# Design review: a nanobody against an Hsp20/alpha crystallin family protein

The target, an Hsp20/alpha crystallin family protein from a Bryobacteraceae bacterium: MARDREHLPLIYQTLGEPATELAWRPAADIYRTPDGWLLKFELAGVEPEDVSIHVQGCTLTISGVRRDRLADGELRHYSMEISYSRFHRSIQLPSPIDGGSLDVKFHNGILLVRVKNQQEGK

The starting nanobody, numbered sequentially along its chain: QVQLQESGGGLVQPGGSLRLSCAASGTRYIALYMGWYRQAPGKERELVASIDHDNKTNYAESVEGRFTISRDNVKNTLYLQMNSLKPEDTAMYYCRDRRGTSWGQGTQVTVSS

Backbone model:
Amino acid sequence: MARDREHLPLIYQTLGEPATELAWRPAADIYRTPDGWLLKFELAGVEPEDVSIHVQGCTLTISGVRRDRLADGELRHYSMEISYSRFHRSIQLPSPIDGGSLDVKFHNGILLVRVKNQQEGK
Amino acid sequence: QVQLQESGGGLVQPGGSLRLSCAASGTRYIALYMGWYRQAPGKERELVASIDHDNKTNYAESVEGRFTISRDNVKNTLYLQMNSLKPEDTAMYYCRDRRGTSWGQGTQVTVSS
Repeated sequence: MARDREHLPLIYQTLGEPATELAWRPAADIYRTPDGWLLKFELAGVEPEDVSIHVQGCTLTISGVRRDRLADGELRHYSMEISYSRFHRSIQLPSPIDGGSLDVKFHNGILLVRVKNQQEGK
Repeated sequence: QVQLQESGGGLVQPGGSLRLSCAASGTRYIALYMGWYRQAPGKERELVASIDHDNKTNYAESVEGRFTISRDNVKNTLYLQMNSLKPEDTAMYYCRDRRGTSWGQGTQVTVSS
């Protein structure tokens, strides 16, 4: 049974792509730190200049677009699984984050956002 | 929908200095690529300086060595330090991100003898 389904998965992938491929939602890891948070987003193939970050209240939102840089007018699609589209991901944290500092790094398709609640000792 | 607010312009004598500031109003906004642009009357807007997420900077030839772009990750503010100002630097100055959805009101810089 399962092997028959695996023999047919290419047909199902071609015909019945899930609705989630209409809107790319980057994977995220969220770490607690002693003085705040570290958020890590998987943005493989995204250019840094196509990324923006908004912070309001308890919510951090990333947005942007992933472009298919392989441009050739002679290419015909055969099997396409990578989403090249706009993305938008919001993370709601348990406490406000819009009053602290934000440090941002982008390397090898990973976006790191460090949130520090800079209060005591300032 | 983000609105960027420019400030710090004014009237200055040739050879003087000004520091322009740019920040989003109403929210904390961080674009990984930011730039300063200027537009003199009757001319097209031109890029003056840009900075990327690694703090790599680029400058127009006409301002290189005199202007410095920087940003503050604590205040999320973009700056343009303008030194050795010349009359040809007179323009409305704007900040903008890569996504470039709208221009702010800008800040006027006037360099006159």

All structures and outcomes here were computed, and none was confirmed by experiment.

Candidate 1. Glycine in place of Arg98, in the binder's CDR3, was predicted to be neutral for binding. The arginine had rested against the target's Glu49, and the glycine made no lasting contact. Although the opposite charges looked well matched, that contact apparently contributed little. The starting sequence remained the working design.

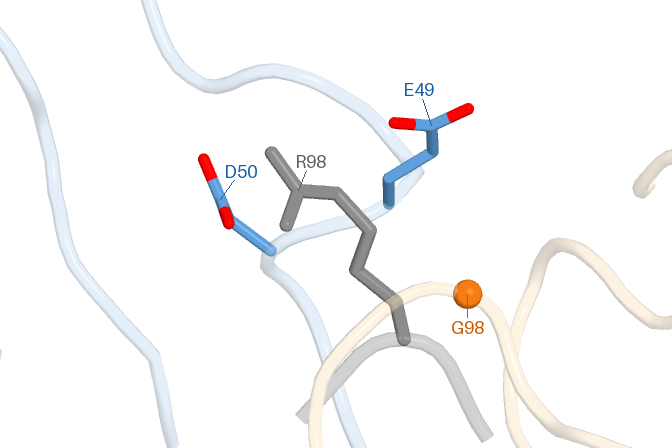
Glycine in place of binder Arg98 near target Glu49 and Asp50, with the old side chain gray, the new one orange and target residues blue, as in every close-up. In every panel, a dashed line is a polar contact in that particular model; the discussion ignores those that don't recur across predictions.

Candidate 2. The variant with arginine in place of Leu32, in CDR1, was predicted to bind more weakly than the working design. The leucine had sat among the target's Pro48, Val51, Val104 and Phe106, with its backbone hydrogen-bonded to that of Val51. With arginine, the binder could not be placed reliably. Burying a charge among these nonpolar side chains was probably costly, and leucine stayed.

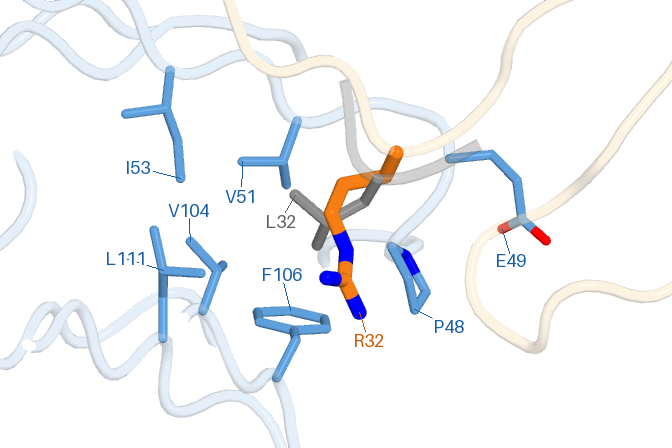
Arginine in place of binder Leu32, with target Pro48, Val51, Val104 and Phe106.

Candidate 3. With methionine in place of Tyr29 in CDR1, the nanobody was expected to be an inferior binder. The tyrosine had lain against Ser52 and His54 on a target strand, while the methionine variant gave no dependable model of the complex. A flat, rigid ring may have covered that surface better than a flexible chain could. Tyrosine was retained.

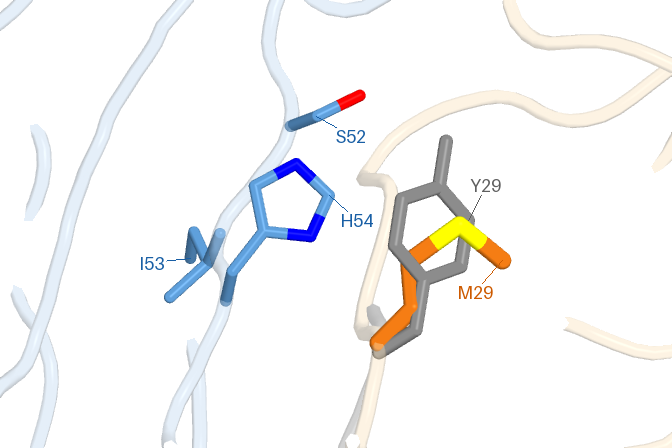
Methionine in place of binder Tyr29, beside target Ser52, Ile53 and His54.

Candidate 4. With phenylalanine in place of Tyr29 and alanine in place of CDR3's Arg99, the predicted interaction with the target was essentially unaffected. Phenylalanine kept the ring's contacts with target Ser52 and His54. Arg99 had been close to the like-charged target Arg86, whereas alanine touched target Asp50 and made a backbone hydrogen bond to Arg86. The binder's Asp97 gained a hydrogen bond to target Ser52, but its His53, in CDR2, lost contact with target Pro48 and Phe106. Gains and losses may have canceled, and the tyrosine hydroxyl seemed dispensable in this combination. Neither replacement was adopted.

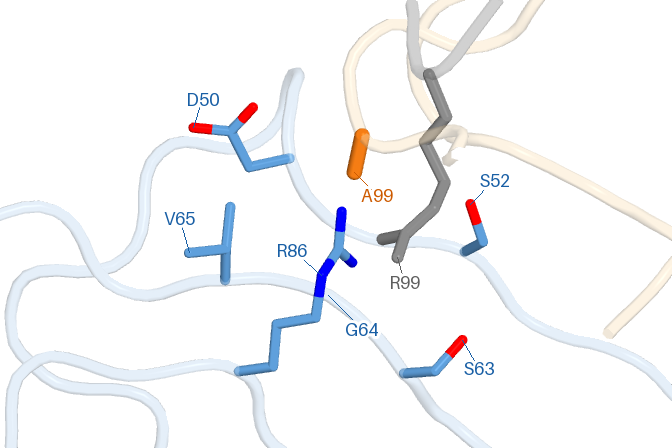
Alanine in place of binder Arg99, with target Asp50, Ser52 and Arg86.

Candidate 5. Tyrosine in place of Ala31 in CDR1, together with lysine in place of His53 in CDR2, was predicted to hurt binding. The alanine had only grazed target Val51 and Ser52. The histidine had leaned on target Pro48 and Phe106 and hydrogen-bonded to the Phe106 backbone. No trustworthy bound arrangement emerged for the pair. A bulky ring might have crowded the strand, or a lysine charge might have suited the nonpolar patch poorly, but the two effects could not be separated. Both were dropped.

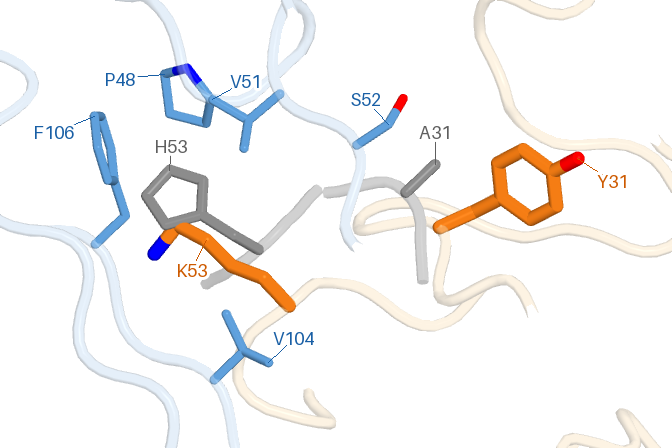
Lysine in place of binder His53 and tyrosine in place of Ala31, with target Pro48, Val51, Ser52 and Phe106.

Candidate 6. A variant carrying lysine in place of Arg28 and isoleucine in place of Leu32, both in CDR1, was modeled as binding more weakly than the working design. Arg28 had paired backbones with target Val55, touched Val55 and Leu102, and hydrogen-bonded to the backbones of target Asp98 and Gly100. Leu32 had occupied the nonpolar patch around target Val104 and Phe106. Both replacements were chemically conservative, yet the binder's position became uncertain. This candidate alone could not show which was responsible, and neither was kept.

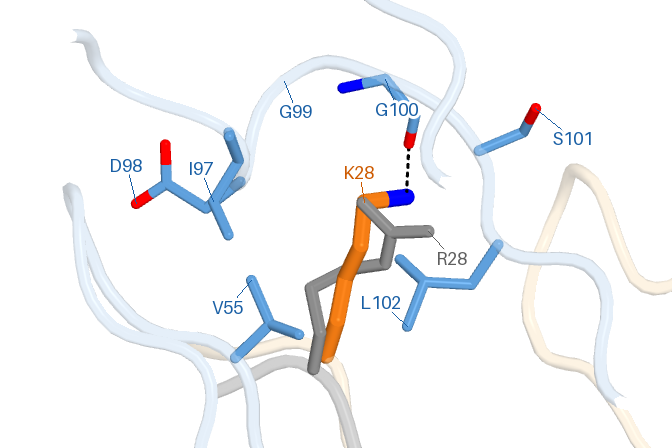
Lysine in place of binder Arg28, near target Val55, Asp98, Gly100 and Leu102.

Candidate 7. With leucine in place of Thr27 and proline in place of Ala31, both in CDR1, the design was predicted to be a poorer binder. Thr27 had hydrogen-bonded to the backbone of target Val55, and Ala31 had sat at the edge of Val51 and Ser52. The variant yielded no convincing complex. Leucine lacks a hydroxyl and proline restricts the backbone, so either could have disturbed the loop's fit along the target strand. The working design was unchanged.

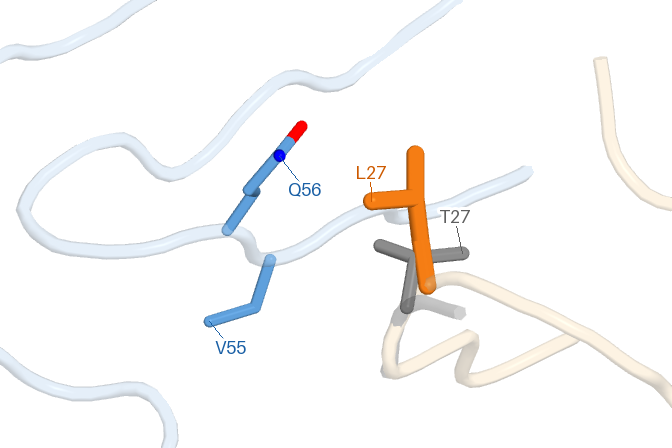
Leucine in place of binder Thr27, beside target Val55 and Gln56.

Candidate 8. With isoleucine in place of Arg28, interaction with the target was predicted to be strongly favored. The isoleucine kept the backbone pairing with target Val55 and lay against target Asp98 and Leu102, giving up the arginine's hydrogen bonds to the Asp98 and Gly100 backbones. The binder's Thr27 traded its bond to Val55 for one to target His54 and settled against His54 and Gln56, while binder His53 lost its hold on target Phe106. A compact, nonpolar side chain probably suited the surface by Leu102 better than a long, charged one, and β-branched residues also favor the extended backbone that strand pairing needs. This became the working design.

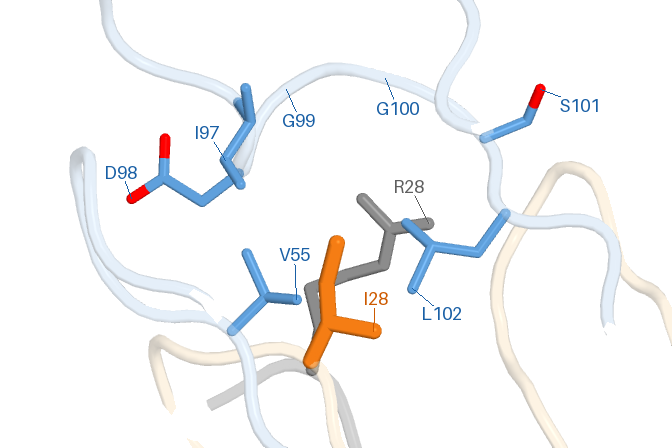
Isoleucine in place of binder Arg28, near target Val55, Asp98, Gly100 and Leu102.

Candidate 9. Arginine in place of Tyr29 was predicted to hurt binding severely. In the working design, the tyrosine had covered target Ser52 and His54 and also hydrogen-bonded to Ser52. With arginine, no reliable binding mode was found. Since methionine had also fared poorly and phenylalanine had been tolerated in a pair, the aromatic ring seemed to be what mattered. Tyr29 stayed.

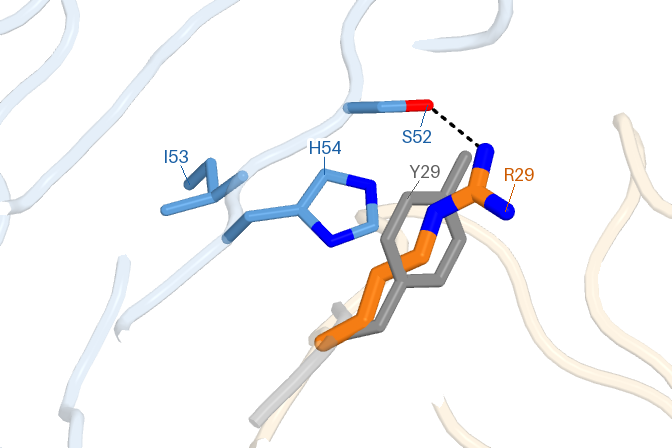
Arginine in place of binder Tyr29, beside target Ser52, Ile53 and His54.

Candidate 10. Against the working design, the variant with phenylalanine in place of Tyr33 in CDR1 and tryptophan in place of Asp97 in CDR3 had weaker predicted binding. Phenylalanine kept the tyrosine's contact with target Glu49 and added Pro48. Tryptophan found no stable partner, where the aspartate had brushed target Ser52. The binder's Leu32 reached target Leu111 but lost its backbone bond to Val51, binder His53 shifted from target Pro48 to Lys105 and Phe106, and binder Arg98 left Glu49. The broken backbone pairing may have outweighed the new contacts, though it could not be traced to either replacement. Both were set aside.

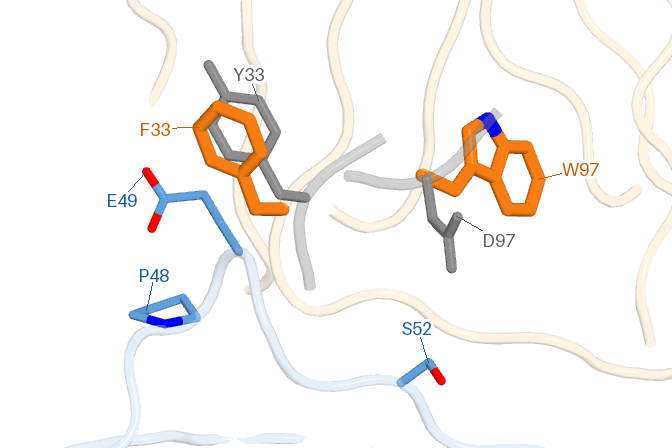
Phenylalanine in place of binder Tyr33 and tryptophan in place of Asp97, with target Pro48, Glu49 and Ser52.

Candidate 11. With methionine in place of Ile30 in CDR1, the nanobody was expected to be an inferior binder. Like the isoleucine, methionine paired backbones with target Ile53 and touched Leu102 and Val104, so its own contacts did not explain the decline. Elsewhere, the binder's Tyr29 and Arg99 lost their hydrogen bonds to target Ser52. The stiffer, branched isoleucine may have held the loop in position more effectively, and it was retained.

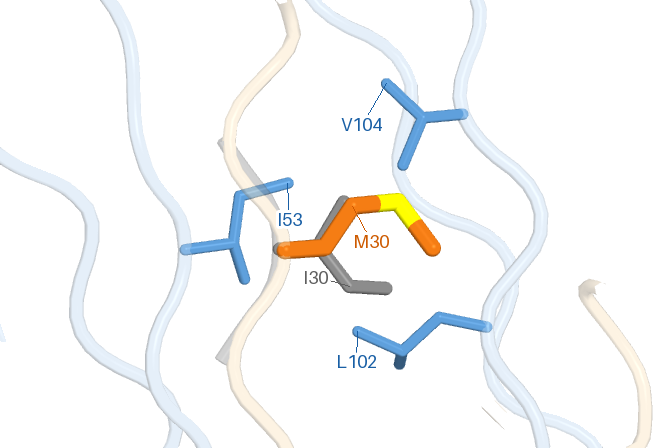
Methionine in place of binder Ile30, with target Ile53, Leu102 and Val104.

Candidate 12. With proline in place of Ala31, this time alone, the modeled interaction was strongly disfavored. Proline skimmed target Val51 and Ser52 much as alanine had. The binder's Thr27 lost contact with target Gln56, but its Leu32 gained target Ile53, and its His53 gained contacts with target Lys105 and the Phe106 backbone. These shifts did not account for so large a drop. A plausible cause was backbone strain from a proline lying between binder residues 30 and 32, both of which paired with the target strand. Alanine remained.

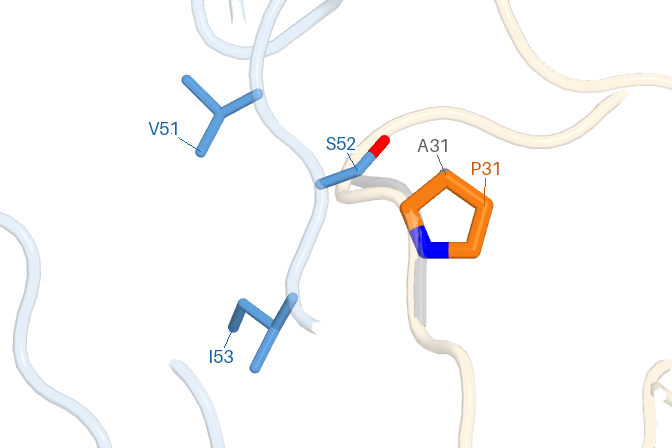
Proline in place of binder Ala31, beside target Val51, Ser52 and Ile53.

Candidate 13. Valine in place of Leu32 was predicted to hurt binding badly. The leucine had reached target Pro48, Val51, Val104 and Phe106 while pairing backbones with Val51, and the valine variant could not be positioned with any certainty. Nonpolar character was apparently not enough, perhaps because valine was too short or branched too near the backbone. It was not carried forward.

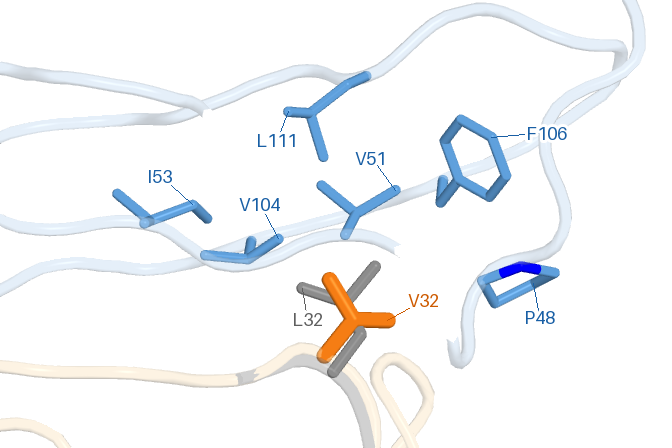
Valine in place of binder Leu32, with target Pro48, Val51, Val104 and Phe106.

Candidate 14. The variant with isoleucine alone in place of Leu32 was predicted to bind far more weakly than the working design. Again, leucine's fit among target Pro48, Val51, Val104 and Phe106 gave way to an unresolved complex. Because the two residues are the same size, the result pointed to shape: leucine branches one carbon farther out, which probably let it fill the patch without crowding the paired backbones. This replacement might also have been enough to explain candidate 6. Leucine was kept.

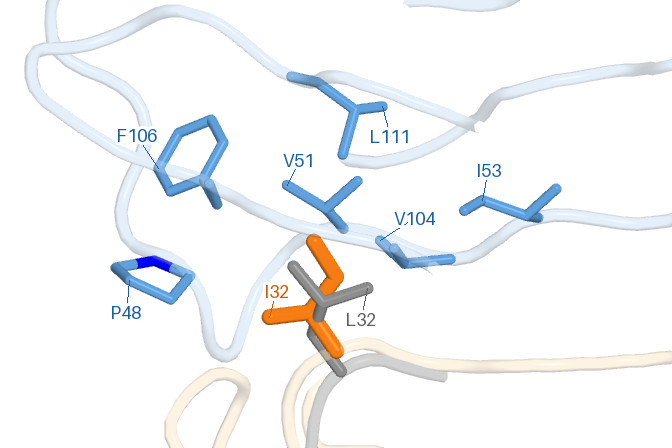
Isoleucine in place of binder Leu32, with target Pro48, Val51, Val104 and Phe106.

Candidate 15. With glycine in place of Ala31 and leucine in place of Arg99, the design was predicted to be a superior binder. Glycine, like alanine, made only glancing contact with target Val51 and Ser52. Leucine kept the arginine's contacts with target Asp50 and Gly64 but not its hydrogen bonds to Ser52 and Ser63. The binder's Leu32 gained target Ile53 and its His53 regained target Phe106, while its Thr27 no longer lay against target His54. Glycine may have let CDR1 settle more closely, or leucine may have been easier to bury than a charge, but neither was tested alone. Both entered the working design.

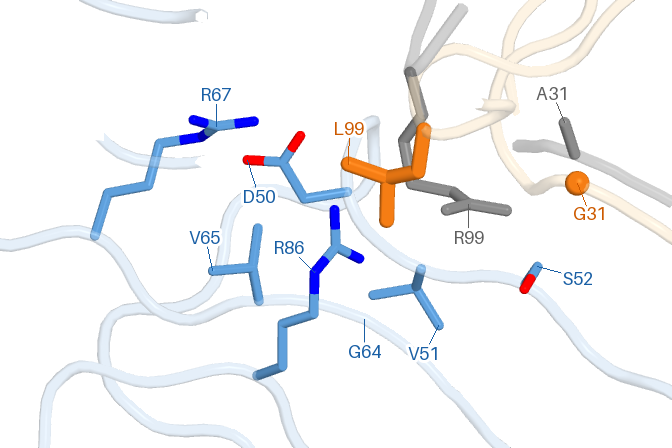
Leucine in place of binder Arg99 and glycine in place of Ala31, with target Asp50, Val51, Ser52 and Gly64.

Candidate 16. With valine in place of Tyr33, interaction with the target was predicted to be favored. The tyrosine had touched only target Glu49, whereas valine met Pro48 as well, and binder Leu32 extended its contacts to target Leu111. Binder Tyr29 lost its hydrogen bond to target Ser52, and binder Leu99 parted from target Gly64. The smaller side chain may have let this end of CDR1 sit closer. However, the same Pro48 and Leu111 contacts had appeared in the weaker candidate 10, so they were not a sufficient explanation. Valine was carried forward.

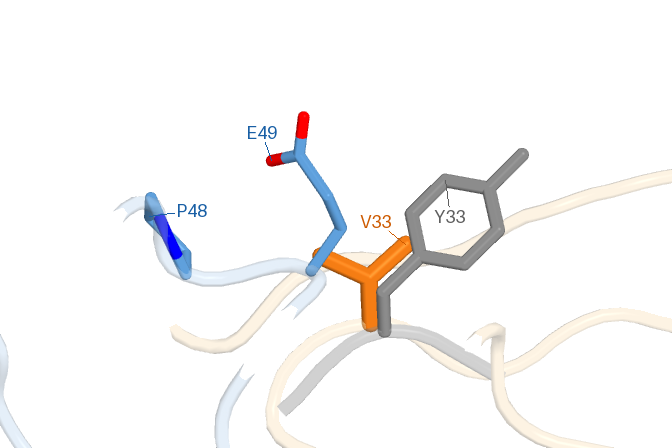
Valine in place of binder Tyr33, beside target Pro48 and Glu49.

Candidate 17. Threonine in place of Gly31, together with glycine in place of Asp97, was predicted to hurt binding greatly. Threonine pressed against target Ser52, which Gly31 had only grazed, while the new glycine lost the aspartate's faint contact with the same serine. Threonine may have crowded the strand, or removing the aspartate may have loosened CDR3, and the contacts did not settle which. Neither replacement was adopted.

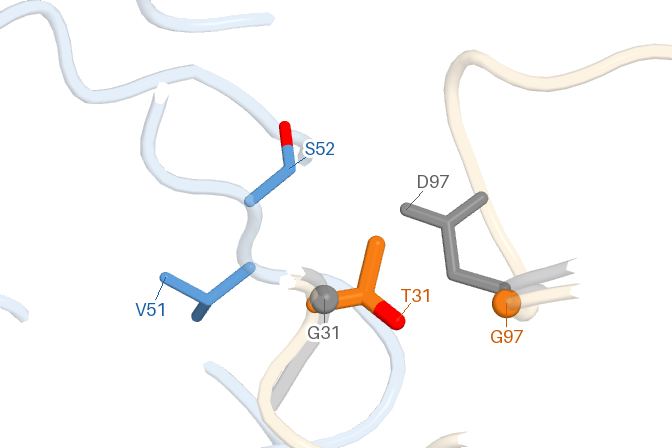
Threonine in place of binder Gly31 and glycine in place of Asp97, with target Val51 and Ser52.

The best design overall was candidate 16, which carried Ile28, Gly31, Val33 and Leu99. It was predicted to bind far better than the starting nanobody, with a confidently modeled interface.

Its sequence: QVQLQESGGGLVQPGGSLRLSCAASGTIYIGLVMGWYRQAPGKERELVASIDHDNKTNYAESVEGRFTISRDNVKNTLYLQMNSLKPEDTAMYYCRDRLGTSWGQGTQVTVSS

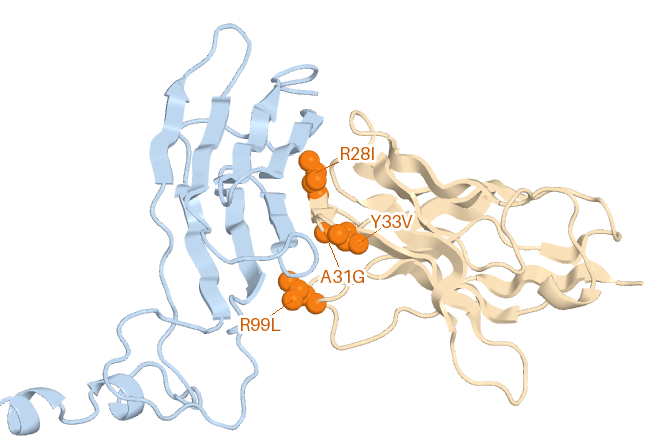
The whole final complex, with the target pale blue, the binder pale orange and the side chains that differ from the start as orange spheres.

The predictions favored a binder whose CDR1 ran along the target strand from Val51 to Val55, with binder residues 28, 30 and 32 pairing backbones with target Val55, Ile53 and Val51. Their side chains did best when nonpolar and of a particular shape: isoleucine at 28 against target Val55, Asp98 and Leu102, isoleucine at 30 by Leu102, and leucine at 32 among Pro48, Val51, Ile53, Val104, Phe106 and Leu111. Between them, the models preferred an aromatic ring at 29 over target Ser52 and a very small residue at 31, although the evidence on size there came from paired replacements.

Around that core, valine was favored over tyrosine at binder position 33, beside target Pro48 and Glu49. Leucine at binder position 99 lay against target Asp50 and Val51, and was supported only in combination with Gly31. Binder Thr27 hydrogen-bonded to target His54 and binder His53 rested on target Pro48 and Phe106, but neither was varied alone. Binder Arg98 ended in salt bridges with target Glu49 and Asp50, near the like-charged Arg67, although removing it from the starting design had made little predicted difference.

The predictions argued against arginine at binder positions 28, 29 and 32, methionine at 29 or 30, proline at 31, and valine or isoleucine at 32. Both pairs that replaced binder Asp97 also fared worse, without isolating its role. Overall, the models rewarded a close nonpolar fit along the paired strand more than side-chain hydrogen bonds, some of which were lost in every improvement.